# A minibinder against an ArnR1-like winged helix domain

The target is an ArnR1-like winged helix-turn-helix domain-containing protein from Sulfodiicoccus acidiphilus.

Target sequence: MALMKYRRRTRLEIVKAILSTCKEGKSKTRIMRETNLNFRLTRRWVRRLVELKALNEFQGKYYTTDIGLEMLNKINEYELVRKAYRQIEMEIYDEIGSSKKVKRKLQQKN

Its site is helical, running mainly from N73 to D94, with K23 nearby. Nonpolar L80, V81, A84 and I88 lie among polar and charged neighbours. The 69-residue binder meets this surface with helices 1 and 3.

Starting binder: HLSATNKFVLQVIERLKKRMKRNKKASPAQRAQFDEVRKKIQAAAQNPDSDPEELLELFDELVAIFNAN

All structures are predicted, and every binding outcome is computed from them, not measured. Each design is compared with the parent, the best design so far. Substitutions always refer to the binder.

## 1. E53S/V63Q

Of the parent and the E53S/V63Q variant, the better predicted binder is the parent, by far. In helix 3, E53 forms a salt bridge with target K23, and V63 rests against target Q87. Serine removes the charge and glutamine adds polarity, but the variant has no reliable pose to show which matters.

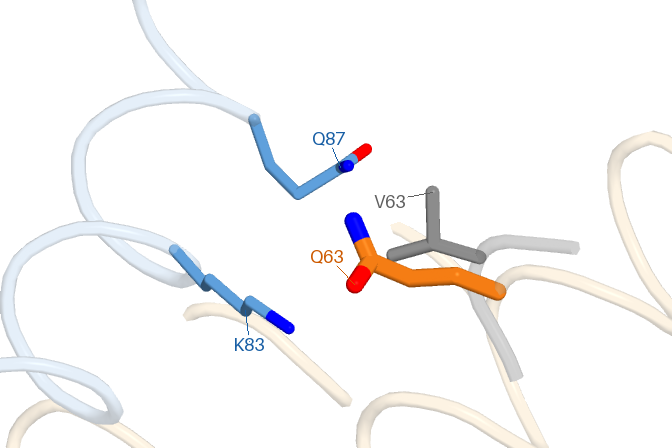
V63Q beside target K83 and Q87, with the old side chain gray, the new one orange and target residues blue. Throughout, dashed lines are the polar contacts of just the one model drawn; the discussion ignores those that don't recur across predictions.

## 2. F8D/F59D

With F8D/F59D, the predicted hold is much looser, and no dependable pose emerges. F8 in helix 1 covers target A84, Y85 and I88, while F59 in helix 3 covers L80, K83, A84 and Q87. Small, charged aspartates probably suit these largely nonpolar patches poorly.

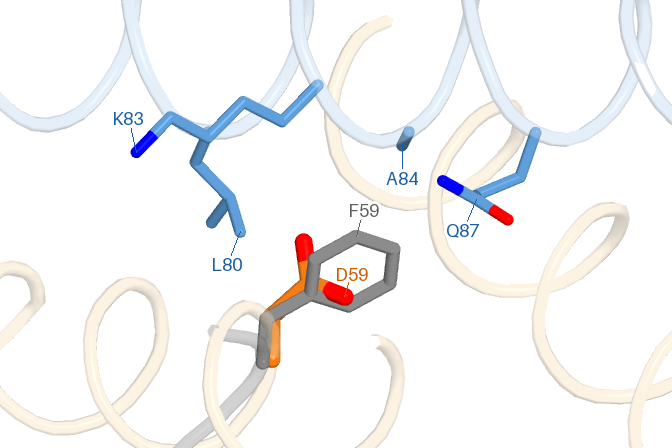
F59D, overlaid on the parent's pose, with target L80, K83, A84 and Q87.

## 3. R15Y/F59L

Predicted binding after R15Y/F59L deteriorates sharply, leaving the pose uncertain. Tyrosine cannot reproduce the salt bridge from binder R15 to target E91, and leucine offers less surface than the F59 ring. Either loss could be responsible.

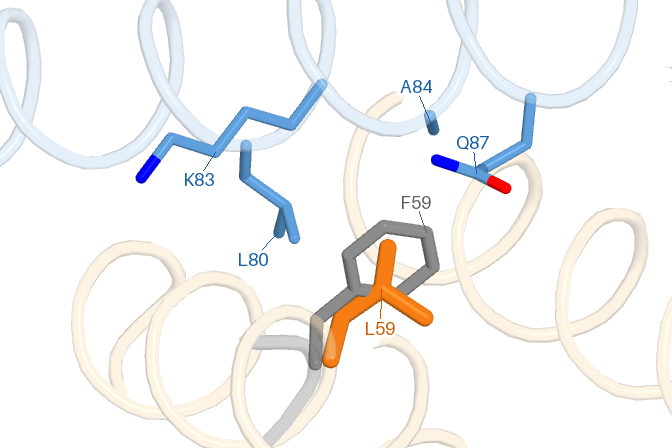
F59L, overlaid on the parent's pose, with target L80, K83, A84 and Q87.

## 4. L16V/V63Q

In the L16V/V63Q variant, the modelled hold is about unchanged, and the parent stays. V16 packs against target Q87, which L16 only grazes, and Q63 hydrogen-bonds to it. Other contacts come and go, and the bridge from binder E53 to target K23 disappears. Glutamine can thus be accommodated at 63, and that bridge appears dispensable here.

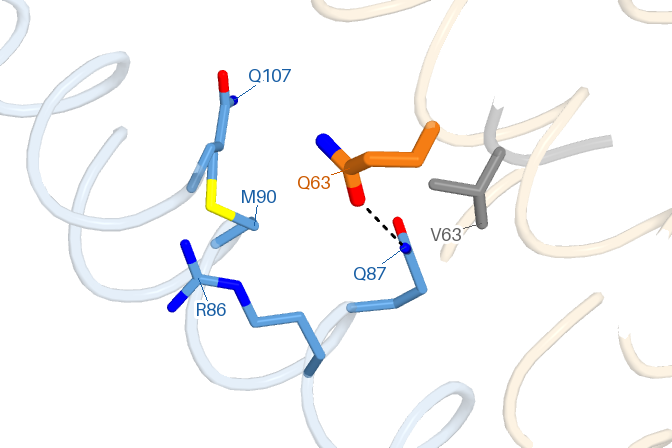
V63Q with target R86, Q87, M90 and Q107.

## 5. D51S/N67E

When D51S/N67E is introduced, predicted binding is greatly improved, and the variant becomes the parent. The contacts hardly explain it. Loop residue 51 gives up a glancing contact with target N73, and E67 in helix 3 gains one with Q87. Moving a negative charge away from the target's E77 region may help, but neither substitution is tested alone.

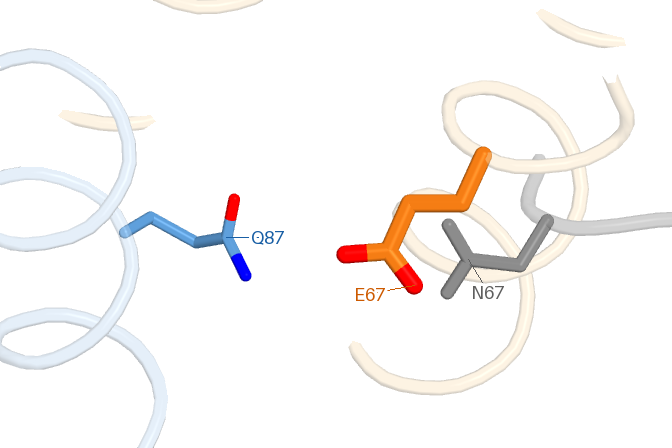
N67E near target Q87.

## 6. F8S/S51N

Between the parent and F8S/S51N, the prediction strongly favors the parent, and the variant finds no settled pose. Binder S51 has no persistent target contact, so the likelier cause is the loss of the F8 ring from target A84, Y85 and I88.

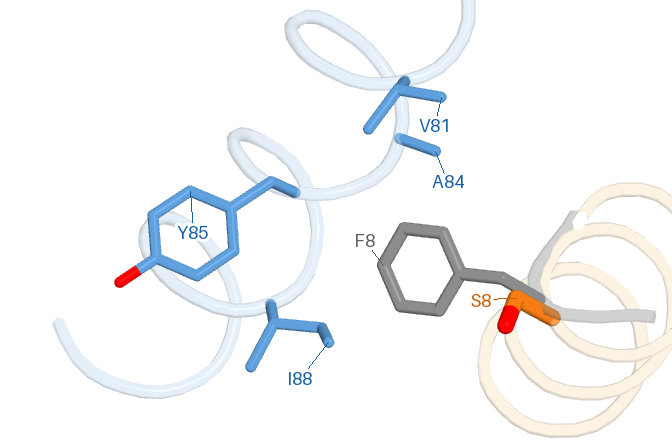
F8S, overlaid on the parent's pose, with target V81, A84, Y85 and I88.

## 7. L55V/E67K

L55V/E67K loosens the predicted hold considerably. V55 still meets target L80, and K67 lies against M90, whereas E67 brushes Q87, so no obvious gap explains the result. Valine's shorter reach and lower helix propensity may contribute, as may the charge reversal.

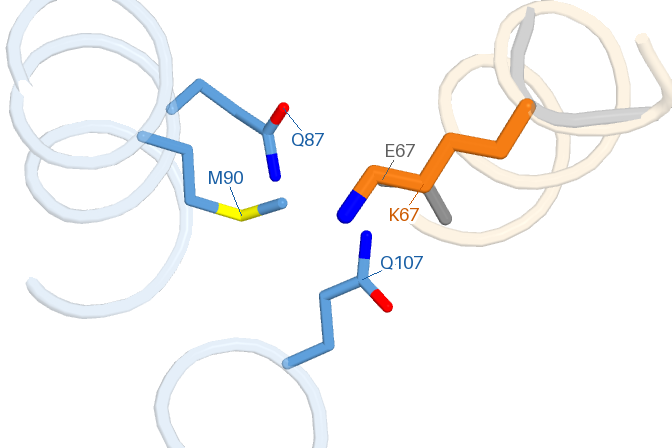
E67K, with the parent overlaid on the new pose, near target Q87, M90 and Q107.

## 8. L55N/F59H

After L55N/F59H, computed binding deteriorates steeply, with no trustworthy pose. Both parent residues pack against target L80. Their polar replacements probably make a poor cover for that leucine, even though histidine keeps a ring.

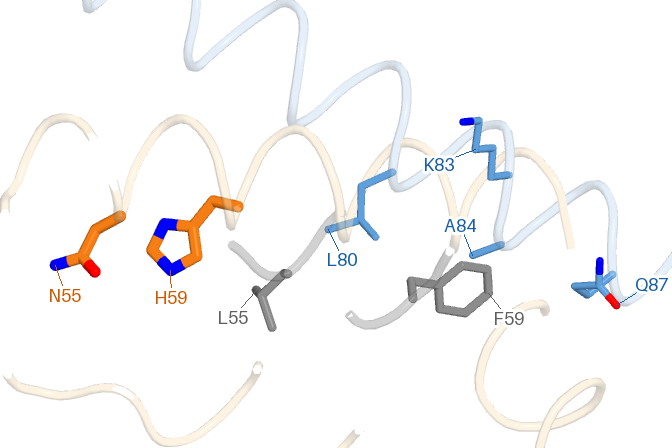
F59H and L55N, overlaid on the parent's pose, with target L80, K83, A84 and Q87.

## 9. N6Q/V63T

The N6Q/V63T variant has a weaker predicted hold. Position 6 in helix 1 makes no lasting contact either way, and T63 packs against target Q87 as valine does. Binder R19 gains a hydrogen bond to Q87 but loses its packing on E91 and its salt bridge to D94, plausibly a poor exchange.

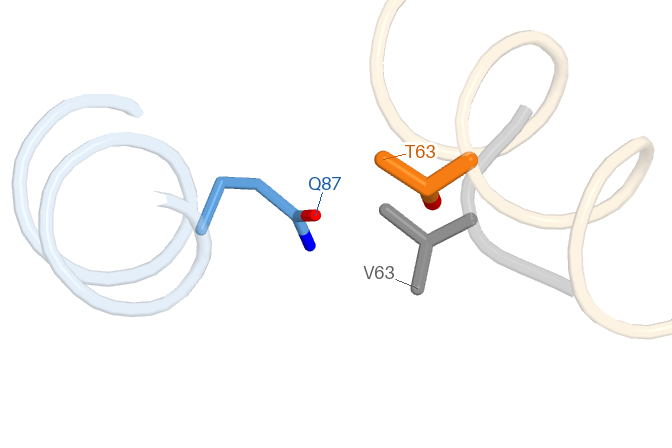
V63T beside target Q87.

## 10. V12M/L16E

Introducing V12M/L16E greatly weakens predicted binding and leaves the pose unresolved. V12 in helix 1 sits against target A84 and I88, where methionine may be too long. Glutamate at 16, near target Q87, could also be repelled by E91.

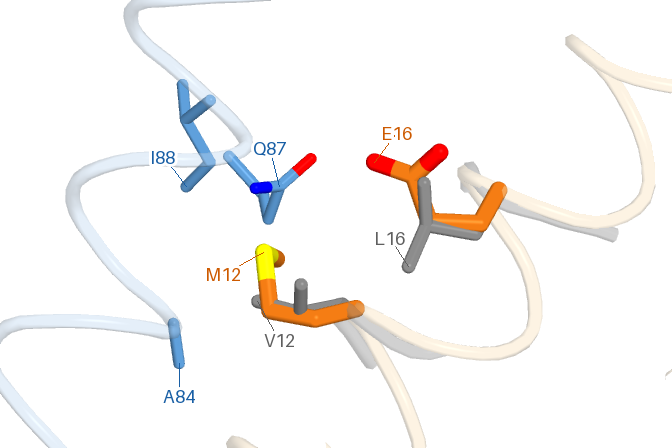
V12M and L16E, overlaid on the parent's pose, with target A84, Q87 and I88.

## 11. L16M/P52F

Of the parent and L16M/P52F, the better predicted binder is the variant, which becomes the new parent. M16 packs against target Q87, which leucine scarcely reaches. F52 in helix 3 keeps proline's contacts with N76 and E77, though not N73. Binder R19 also gains hydrogen bonds to the side chain and backbone of Q87. Closer engagement of Q87 and a broader surface at 52 may both help.

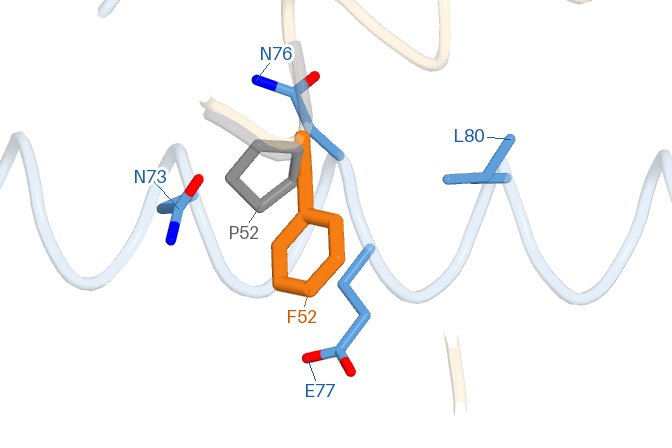
P52F with target N73, N76, E77 and L80.

## 12. F8L/I41L

With F8L/I41L, the predicted hold is neither tighter nor looser, so the parent is kept. L8 retains target A84 and Y85 and trades I88 for V81, suggesting that an aliphatic side chain can serve here. Position 41 in helix 2 has no stable target contact before or after.

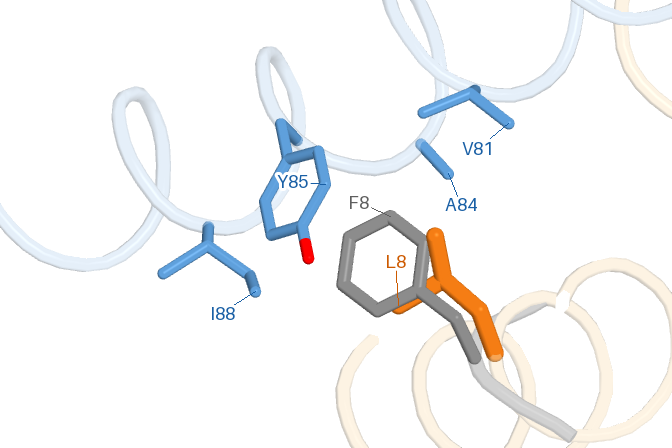
F8L with target V81, A84, Y85 and I88.

## 13. R22K/I41L

Predicted binding deteriorates after R22K/I41L. Neither position 22 in helix 1 nor position 41 engages the target consistently, old or new, so the contacts offer no explanation.

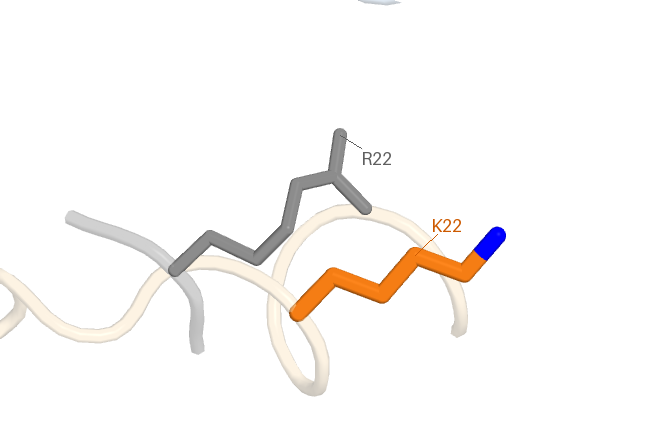
R22K, with no target residue close enough to draw.

## 14. F52Y/L56F

In the F52Y/L56F variant, the modelled hold is much weaker. Y52 keeps its packing and adds a hydrogen bond to target E77. F56 retains E79 and L80 but exchanges N76 for K83. Binder R19 loses its D94 salt bridge and a hydrogen bond to Q87, suggesting that added bulk on helix 3 disturbs the far end of the interface.

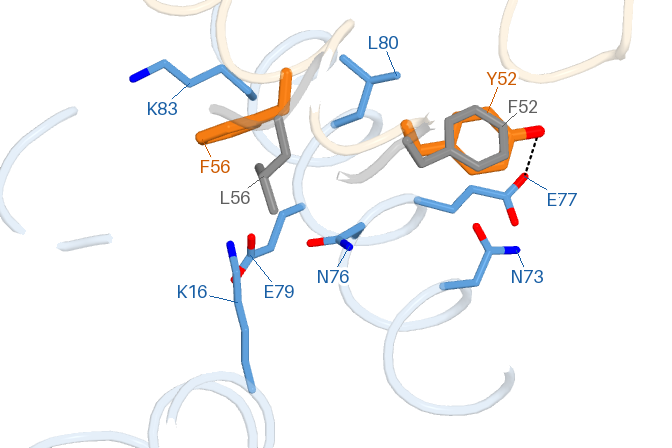
F52Y and L56F with target K16, N73, N76, E77, E79, L80 and K83.

## 15. V9S/D60E

When V9S/D60E is introduced, predicted binding is severely weakened, and no clear pose remains. Serine removes nonpolar surface that V9 in helix 1 presents to target L80. Glutamate keeps the charge of D60, but its extra length may misalign the salt bridge to target K83.

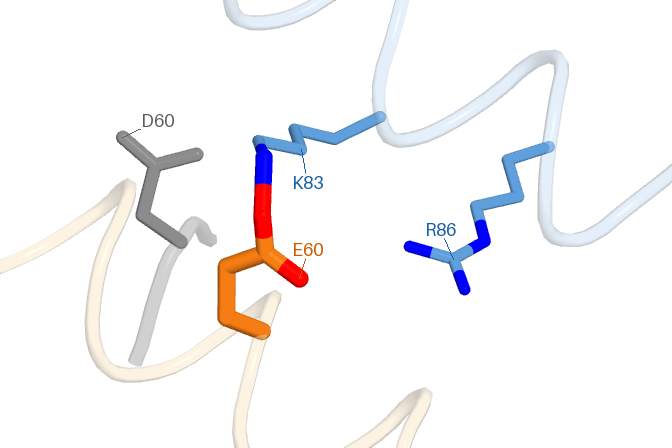
D60E, near target K83 and R86.

## 16. F52S/F59Y

Set against F52S/F59Y, the parent is by far the better predicted binder. S52 replaces packing with hydrogen bonds to target N73 and N76. Y59 hydrogen-bonds to the K83 backbone but leaves Q87. Binder L55 loses L80, V63 loses Q87, and R19 loses its bond to the Q87 backbone. The new polar contacts apparently cannot repay these losses.

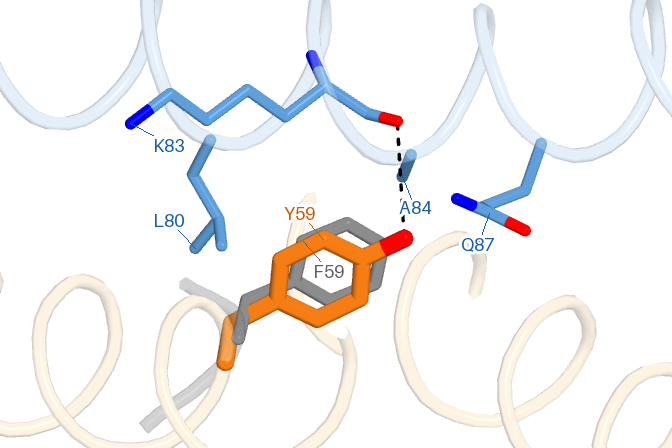
F59Y with target L80, K83, A84 and Q87.

## 17. F8L/V63T

F8L/V63T makes the predicted hold far looser, with no credible pose. F8L is tolerated in design 12, while V63T accompanies a loss in design 9. Suspicion therefore falls on the polar threonine facing target Q87, or on its combination with a smaller side chain against A84, Y85 and I88.

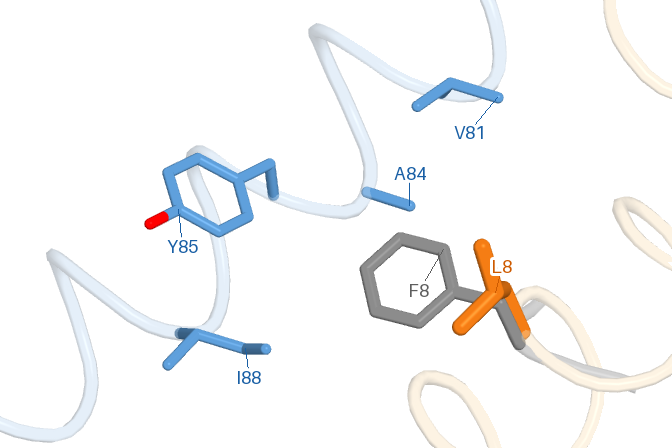
F8L, overlaid on the parent's pose, with target V81, A84, Y85 and I88.

## 18. F8R/L55I

Computed binding after F8R/L55I deteriorates markedly, and the pose is undetermined. Arginine brings a charge to the patch around target A84 and I88, while isoleucine's branching may fit L80 less well than leucine does.

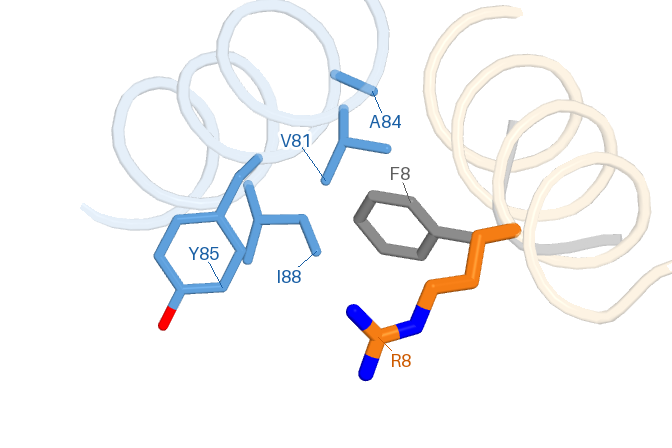
F8R, overlaid on the parent's pose, with target V81, A84, Y85 and I88.

## What the predictions favor

The best design is design 11, carrying L16M/D51S/P52F/N67E. It has a confidently modelled interface and is predicted to bind far better than the start.

Final binder: HLSATNKFVLQVIERMKKRMKRNKKASPAQRAQFDEVRKKIQAAAQNPDSSFEELLELFDELVAIFEAN

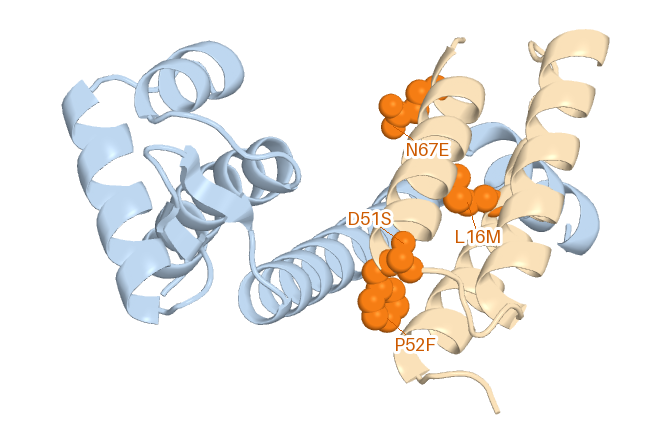
The final complex, with the target pale blue, the binder pale orange and side chains that differ from the start as orange spheres.

The predictions favor a nonpolar cover over target L80, A84 and I88, supplied by binder F8, V9, V12, L55, L56 and F59. Leucine can replace F8 in one setting, but every design altering another of these positions fares much worse. Around this core, the favored design places F52 against target N76 and E77, and M16 and V63 against Q87. It also retains S51 and E67, whose joint benefit remains unexplained.

At the rim, binder T5 hydrogen-bonds to target E77, R15 pairs with E91, R19 with D94, D60 with K83 and, less critically, E53 with K23. The predictions disfavor polar or charged residues in the core, extra bulk at 12 or 56, threonine at 63, and hydrogen bonds gained at the expense of packing or the R19 salt bridge. Since all substitutions come in pairs, these individual preferences remain inferences.